# Designing a nanobody against archaeal prefoldin subunit beta

Target, prefoldin subunit beta from Archaea: MVELNLTPHLQEKLEQAQKLQGELEVIVAQRYQLEVSLKEVEKSLEELEKVGDDAPIYKHVGSILVRAKSKDEVKKELEEKKEMLELRIKAVQRQQELLQKKYEEIQREFAAAYGGGAVSG

Starting nanobody, numbered sequentially along the chain: DVQLVESGGGSVQAGGSLRLSCAASGRTSSLRAMAWFRQAPGKEREFVVAINLILGTTSYADSVKGRFTISVDNAKDTVYLQMNSLKPEDTAVYYCAAAKLAFFVAPLYDYWGLGTQVTVSS

Backbone model:
Amino acid sequence: MVELNLTPHLQEKLEQAQKLQGELEVIVAQRYQLEVSLKEVEKSLEELEKVGDDAPIYKHVGSILVRAKSKDEVKKELEEKKEMLELRIKAVQRQQELLQKKYEEIQREFAAAYGGGAVSG
Amino acid sequence: DVQLVESGGGSVQAGGSLRLSCAASGRTSSLRAMAWFRQAPGKEREFVVAINLILGTTSYADSVKGRFTISVDNAKDTVYLQMNSLKPEDTAVYYCAAAKLAFFVAPLYDYWGLGTQVTVSS
């Protein structure tokens, strides 16, 4: 492949695309970590449902185990954490979508100049 | 500093299937897109499919949509092209390409393989 000579306008757009790509990499990693945390909470709620109402339940408070007051107390705490994670994931998803749209706009400029394929999705 | 090696080409009857592989070696951590192009005798090189390695999104040429599937093995930096329901017009040399920027425009692919022949008989 020979060296690509770009107009000054397209060179500026390429630099913008490289920056957006870096930002997208960070956002995708953040979203993944939040989704892992959400799955852990969902699994905890699933396992909690199998426990009898009178069974002793222990929760971590820092480095110690503390007996929970009730199954309902633990369920409420896990549901609150789940709701918070879902809101954060939605916020990160919106940010990712905005960055992706900007990136795709630049890609379309290059496709118009050079006749390339579009990203589906 | 990145080398791409295609494999899996060969001859098959129309309606058959083939699976192409492209192994990337060298400084592969810098790659952001991988793609397949093809060139039939007497024709210009044409886009077949690409995958964005950051987002996992794909883009297929209309002529192969529904028949071809791209996938990637991130642990080994290998991309695959599953080609089903092959037609004689799919006959071409298939090239693997990779880029540091996740664009699908051919002039922006930094690295190219030497290609693997696919022949589909009537």

All structures and effects on binding are computed predictions, not experimental measurements.

1. Q: Binder Ala102, in CDR3, lies against target Tyr103 and hydrogen-bonds through its backbone to that residue and Gln21. What's A102S likely to do to binding? A: Likely enhance it, so it is carried forward. The backbone now bonds to target Tyr103 and Gln107, and binder Phe47, Tyr60 and Asp62 reach the target's C-terminal tail. Other contacts disappear, so the gain may reflect a shift in seating more than the new hydroxyl itself.

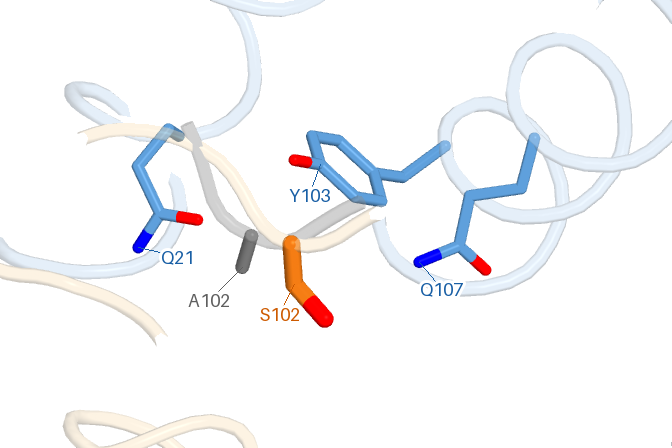
A102S beside target Gln21, Tyr103 and Gln107, with the old side chain gray, the new one orange and target residues blue. Dashes in these pictures mark polar contacts in a single prediction; the text follows the consensus of the predictions, so the two can differ.

2. Q: Binder Tyr109, also in CDR3, has no lasting contact with the target. Is the interaction likely to be reinforced by Y109M? A: Yes, likely reinforced, and Met109 joins the running best. It makes no lasting contact either. The target's tail rearranges, with Gly116 and Gly117 meeting binder Phe47 and Val119 meeting binder Thr57, but the contacts don't clearly explain the gain.

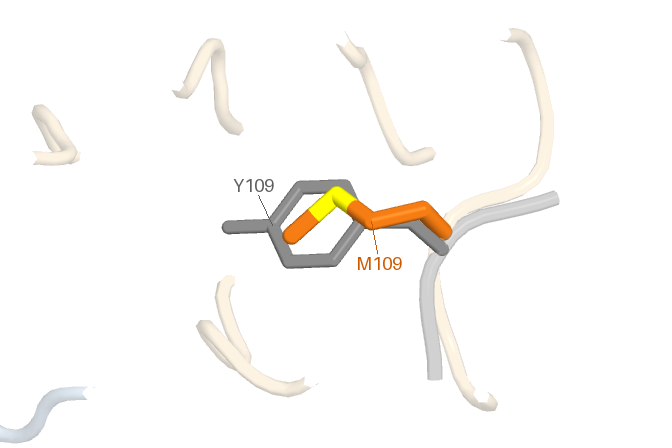
Y109M, with no target residue near enough to draw.

3. Q: Binder Leu55, in CDR2, touches target Gln100. In CDR3, Phe104 touches target Gln107 and Gly117, and Pro107 rests against target Leu4 and Tyr114. Where does L55M/F104Y/P107G stand relative to the running best? A: Behind it in predicted binding. Met55 adds target Leu24 and Tyr104 keeps a backbone bond to Gly117, but Gly107 loses Tyr114 and only grazes Leu4. Trading proline's ring for flexible glycine may cost both packing and loop rigidity, though the replacements can't be separated here.

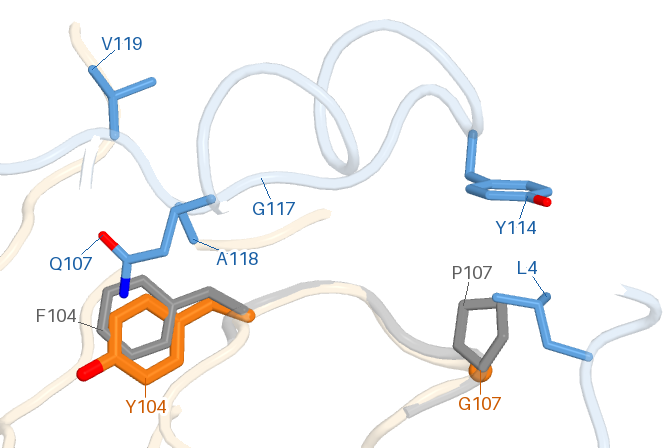
F104Y and P107G with target Leu4, Gln107, Tyr114 and Gly117 to Val119.

4. Q: In the binder's CDR2, Thr57 lies against target Val119 and Thr58 brushes it, while CDR3's Pro107 meets target Leu4 and Tyr114. What's T57A/T58I/P107I likely to do to binding? A: Likely diminish it greatly. Ile107 keeps proline's partners, but both CDR2 positions lose the target, and binder Ser59 lets go of the tail. A looser hold on the tail or a reshaped CDR3 could be responsible.

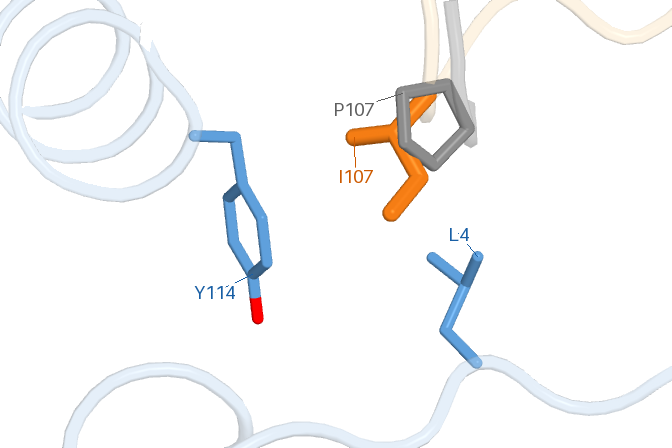
P107I with target Leu4 and Tyr114.

5. Q: Binder Phe104 touches target Gln107 and Gly117, forming a backbone-to-backbone hydrogen bond with the latter. Is the interaction likely to be reinforced by F104Y alone? A: No, likely left about as is, and the running best stays. Tyrosine preserves those contacts, and its hydroxyl finds no steady partner. This suggests that the loss in variant 3 owes more to the other replacements.

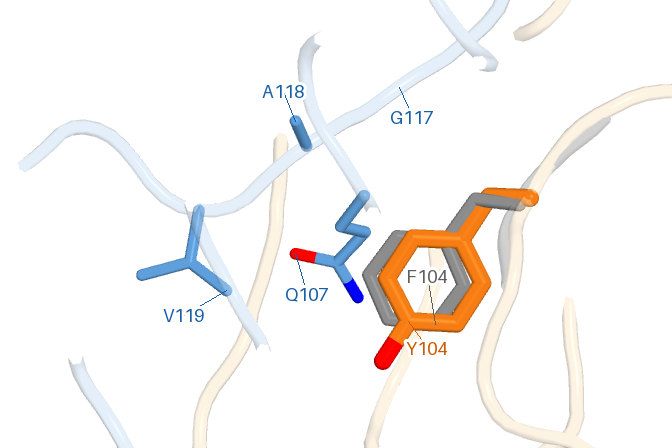
F104Y with target Gln107, Gly117, Ala118 and Val119.

6. Q: In the running best, binder Ser102 sits against target Tyr103, with backbone hydrogen bonds to Gln21, Tyr103 and Gln107. Where does S102N stand against that design? A: Far behind in predicted binding. Asparagine keeps the same contacts, so they explain little, although neighboring binder Leu101 loses target Gln21. The site may be too cramped for the larger amide side chain.

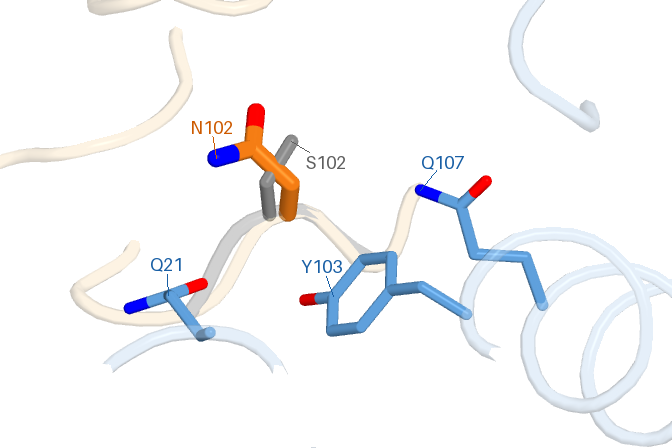
S102N among target Gln21, Tyr103 and Gln107.

7. Q: Binder Leu55 touches target Gln100. In CDR3, Leu101 lies along target Leu14, Gln18 and Gln21, and Leu108 meets target Leu4 and Phe110. What's L55V/L101E/L108F likely to do to binding? A: Likely diminish it severely. The nanobody can no longer be placed reliably on the target. Burying glutamate's charge where a leucine fitted is a plausible cause, but this variant doesn't isolate it.

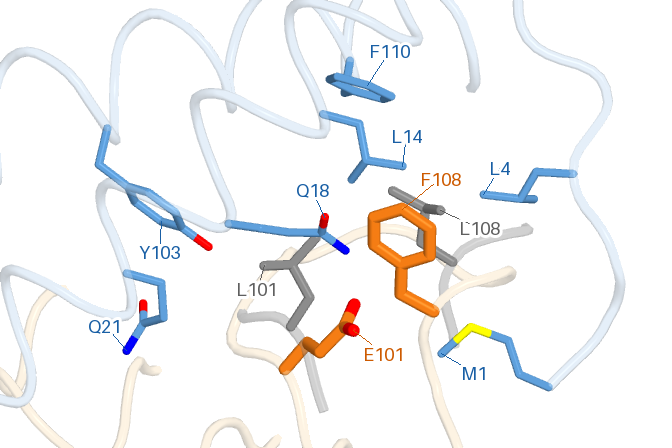
L101E and L108F with target residues including Leu4, Leu14, Gln18, Gln21 and Phe110.

8. Q: Binder Thr57 touches target Val119, Ser59 touches Gly117 and hydrogen-bonds to the backbone of Ala118, and Leu108 meets Leu4 and Phe110. Is the interaction likely to be reinforced by T57N/S59T/L108D? A: No, likely badly undermined, with no dependable model of the complex. Aspartate is costly to strip of water and would face a hydrophobic patch, though the CDR2 replacements may contribute too.

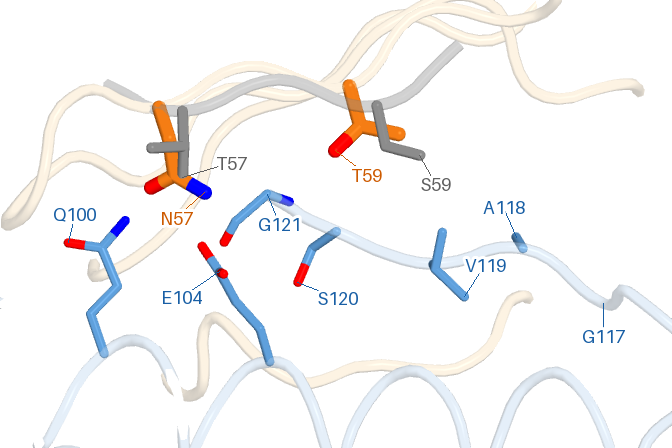
S59T and T57N with target Gln100, Glu104 and Gly117 to Gly121.

9. Q: In CDR3, binder Ser102 bonds through its backbone to target Gln21, Tyr103 and Gln107. Binder Phe103 sits among target Ala17, Tyr103, Ile106, Gln107 and Phe110, while Phe104 touches Gln107 and Gly117. Where does S102A/F103L/F104Y stand relative to the running best? A: Ahead in predicted binding, and all three replacements are carried forward. Ala102 retains the backbone bonds, Leu103 keeps phenylalanine's partners except Ile106, and Tyr104 holds on to Gly117. Binder Leu101 gains target Ala17, and Leu108 gains Leu14. The smaller leucine may let the loop settle between the helices, but no single replacement can take the credit.

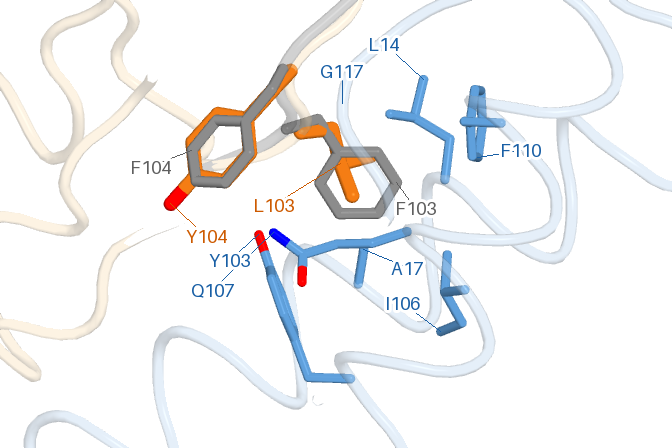
F103L and F104Y with target Leu14, Ala17, Tyr103, Ile106, Gln107, Phe110 and Gly117.

10. Q: Binder Thr57 now just brushes target Gln100. Leu101 covers target Leu14, Ala17, Gln18 and Gln21, and Leu108 meets Leu4, Leu14 and Phe110. What's T57L/L101V/L108Q likely to do to binding? A: Likely diminish it sharply. Leu57 stays peripheral, the shorter Val101 reaches only target Gln18, and the polar Gln108 skims Leu14 and Phe110. Binder Tyr104 also loses target Gly117. Thinner hydrophobic packing is the probable cause, though each replacement's share is unknown.

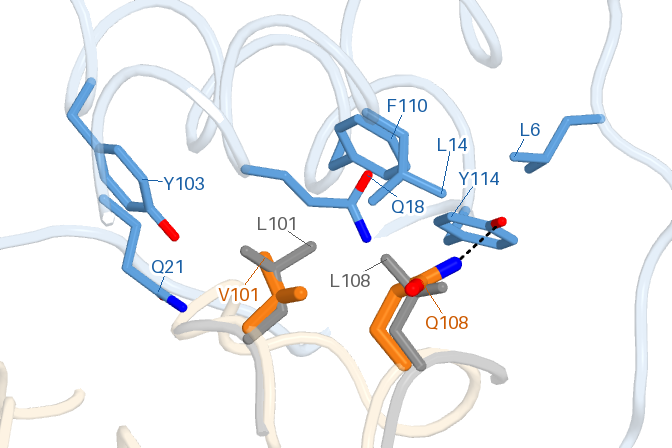
L101V and L108Q with target residues including Leu14, Gln18, Gln21 and Phe110.

11. Q: Binder Arg32, in CDR1, touches target Gln21 and forms a salt bridge with Glu25. Binder Ala102 makes its backbone bonds beside target Tyr103, and binder Leu103 nestles among Ala17, Tyr103, Gln107 and Phe110. Is the interaction likely to be reinforced by R32V/A102S/L103R? A: No, likely heavily undermined, and no trustworthy binding arrangement emerges. Serine has been accommodated at 102 before, so suspicion falls on removing the salt bridge and on pushing arginine into a largely nonpolar pocket.

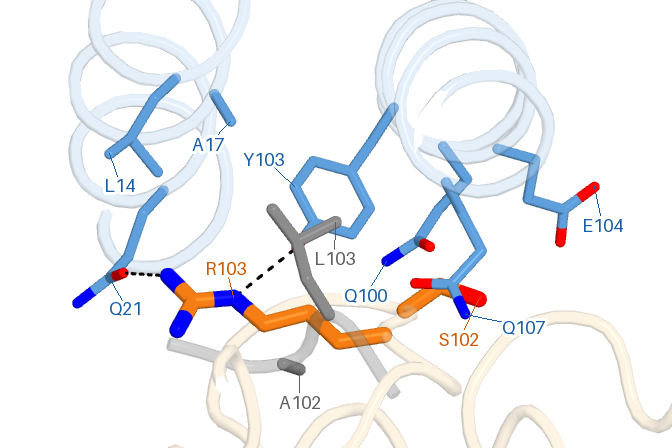
L103R and A102S with target residues including Ala17, Gln21, Tyr103 and Gln107.

12. Q: Binder Tyr104 lies against target Gly117, and their backbones share a hydrogen bond. Where does Y104R stand relative to the running best? A: Behind it in predicted binding. Arginine gains a salt bridge with target Glu104 and contacts with Gln107, but gives up Gly117, while binder Phe47 loses Gly116. An exposed ion pair apparently fails to repay the loss of an aromatic residue holding the tail.

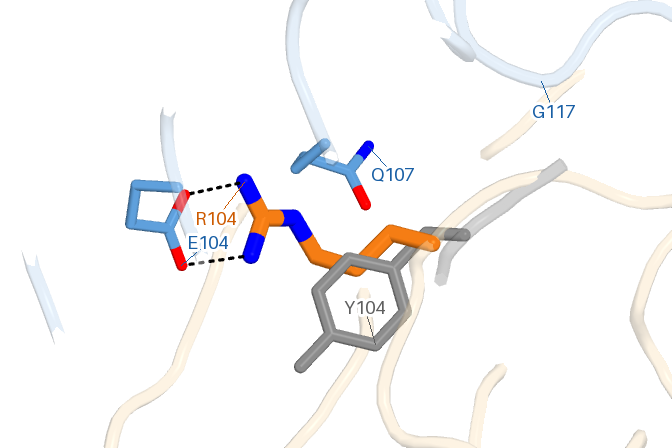
Y104R with target Glu104, Gln107 and Gly117.

13. Q: Binder Arg32 rests against target Gln21 and Glu25, pairing its positive charge with the glutamate. What's R32L likely to do to binding? A: Likely diminish it. Leucine touches both residues but cannot form the salt bridge, and binder Leu108 slips off target Leu14. The charge seems to add something that packing alone cannot supply.

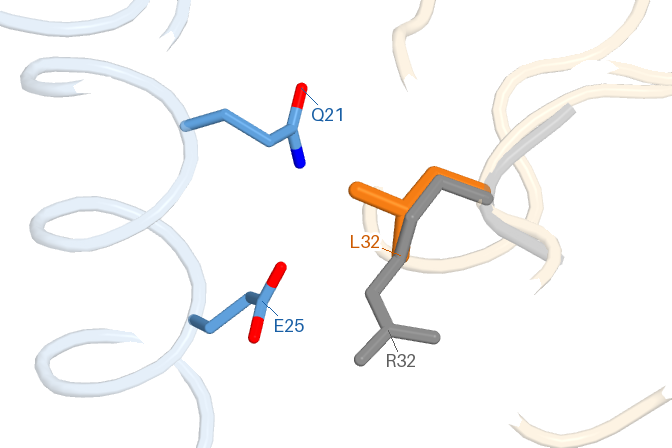
R32L with target Gln21 and Glu25.

14. Q: Binder Thr57 grazes target Gln100, and Ala106, in CDR3, grazes target Met1. Binder Leu103 fills the space between target Ala17, Tyr103, Gln107 and Phe110. Is the interaction likely to be reinforced by T57S/L103D/A106D? A: No, likely greatly undermined, and the model finds no convincing placement. As in variant 11, a charge at binder position 103 accompanies the loss. That fits a pocket favoring nonpolar side chains, although neither variant tests it alone.

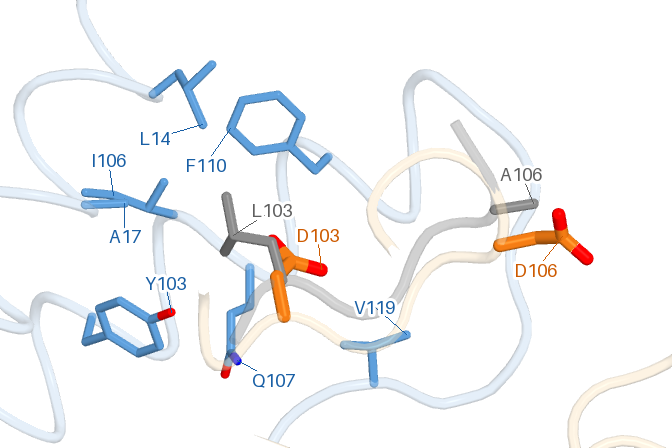
L103D and A106D with target residues including Ala17, Tyr103, Ile106, Phe110 and Val119.

15. Q: Binder Leu108 sits against target Leu4, Leu14 and Phe110. Where does L108F stand relative to the running best? A: About level in predicted binding, so leucine stays. The ring trades target Leu4 for Leu6 and keeps the others, while binder Leu101 and Leu103 shed some contacts. The patch seems to accept a larger hydrophobe without rewarding it, which makes L108F an unlikely cause of the loss in variant 7.

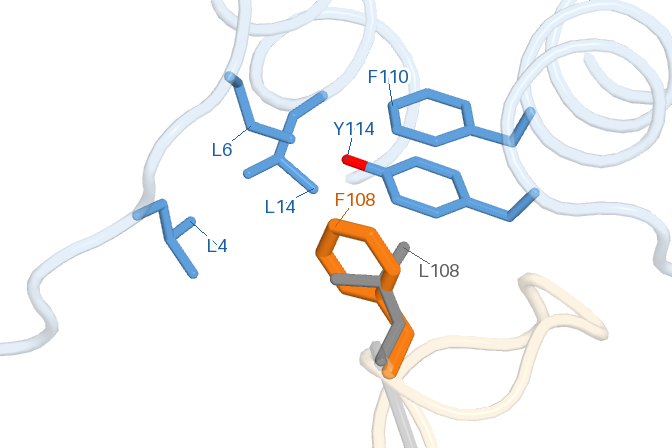
L108F with target Leu4, Leu6, Leu14, Phe110 and Tyr114.

16. Q: Binder Leu101 spans Leu14, Ala17, Gln18 and Gln21 on one face of a target helix. What's L101G likely to do to binding? A: Likely diminish it greatly. Glycine keeps only a faint contact with target Gln21. Binder Ala102 also loses its bond to target Gln107, and Tyr104 loses Gly117, just as in the variant containing Val101. Leucine probably both covers the helix and positions the rest of the loop.

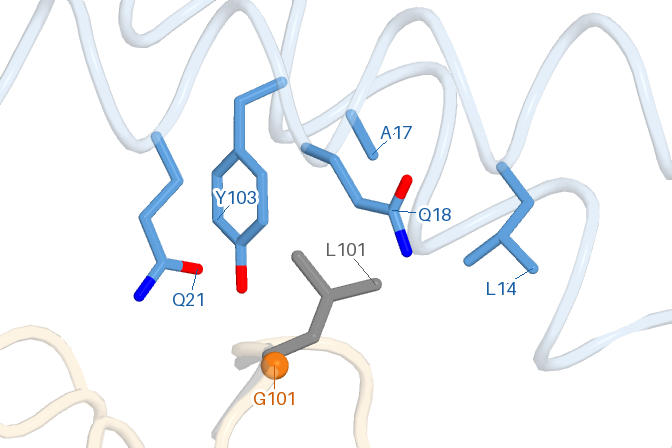
L101G with target Leu14, Ala17, Gln18, Gln21 and Tyr103.

17. Q: Binder Leu108 meets the hydrophobic patch of target Leu4, Leu14 and Phe110. Is the interaction likely to be reinforced by L108I? A: No, likely left much as is, and the running best is unchanged. Isoleucine touches Leu14 and Phe110 only lightly, so a snug fit seems unnecessary here as long as the side chain stays nonpolar.

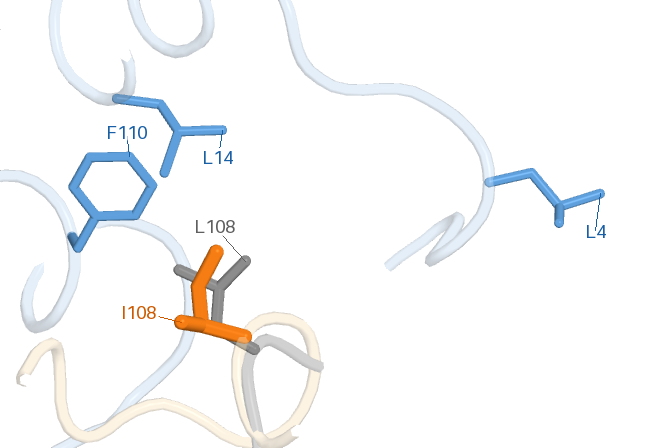
L108I with target Leu4, Leu14 and Phe110.

The best design overall is variant 9, which has a confidently modelled interface and is predicted to bind far better than the start. With position 102 back to alanine, its net replacements are F103L/F104Y/Y109M.

Final sequence: DVQLVESGGGSVQAGGSLRLSCAASGRTSSLRAMAWFRQAPGKEREFVVAINLILGTTSYADSVKGRFTISVDNAKDTVYLQMNSLKPEDTAVYYCAAAKLALYVAPLMDYWGLGTQVTVSS

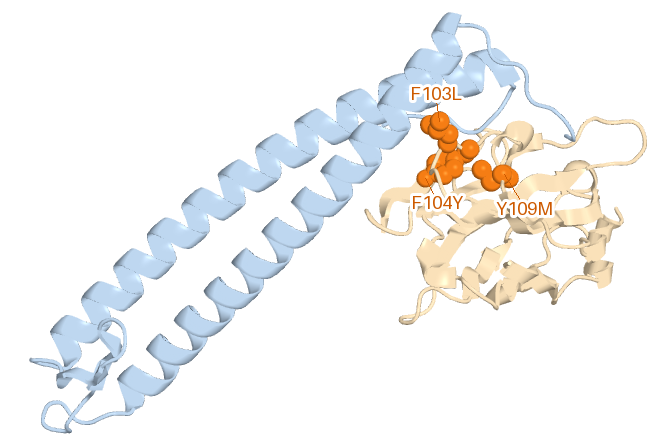
The final complex, with the target pale blue, the binder pale orange and side chains that differ from the start as orange spheres.

What does this target want from a binder? The predictions favor a largely nonpolar CDR3 laid across its helices. Binder position 101 suits leucine, long enough to cover target Leu14 through Gln21. Position 102 suits a small residue, alanine or serine, whose backbone bonds to target Gln21, Tyr103 and Gln107. Position 103 suits a hydrophobe such as leucine, facing target Ala17, Tyr103 and Phe110.

Around that core, the predictions favor an aromatic residue at binder position 104 against target Gly117, and arginine at 32 paired with target Glu25. Position 108 accepts leucine, isoleucine or phenylalanine. Pro107 and Met109 are worth keeping, though proline's role is never isolated and methionine's benefit is unexplained.

The clearest things to avoid, by these predictions, are glycine at binder position 101, asparagine at 102, arginine at 104 and loss of the charge at 32. Charges at 101, 103 or 108 also look unfavorable, although that evidence comes only from combined replacements.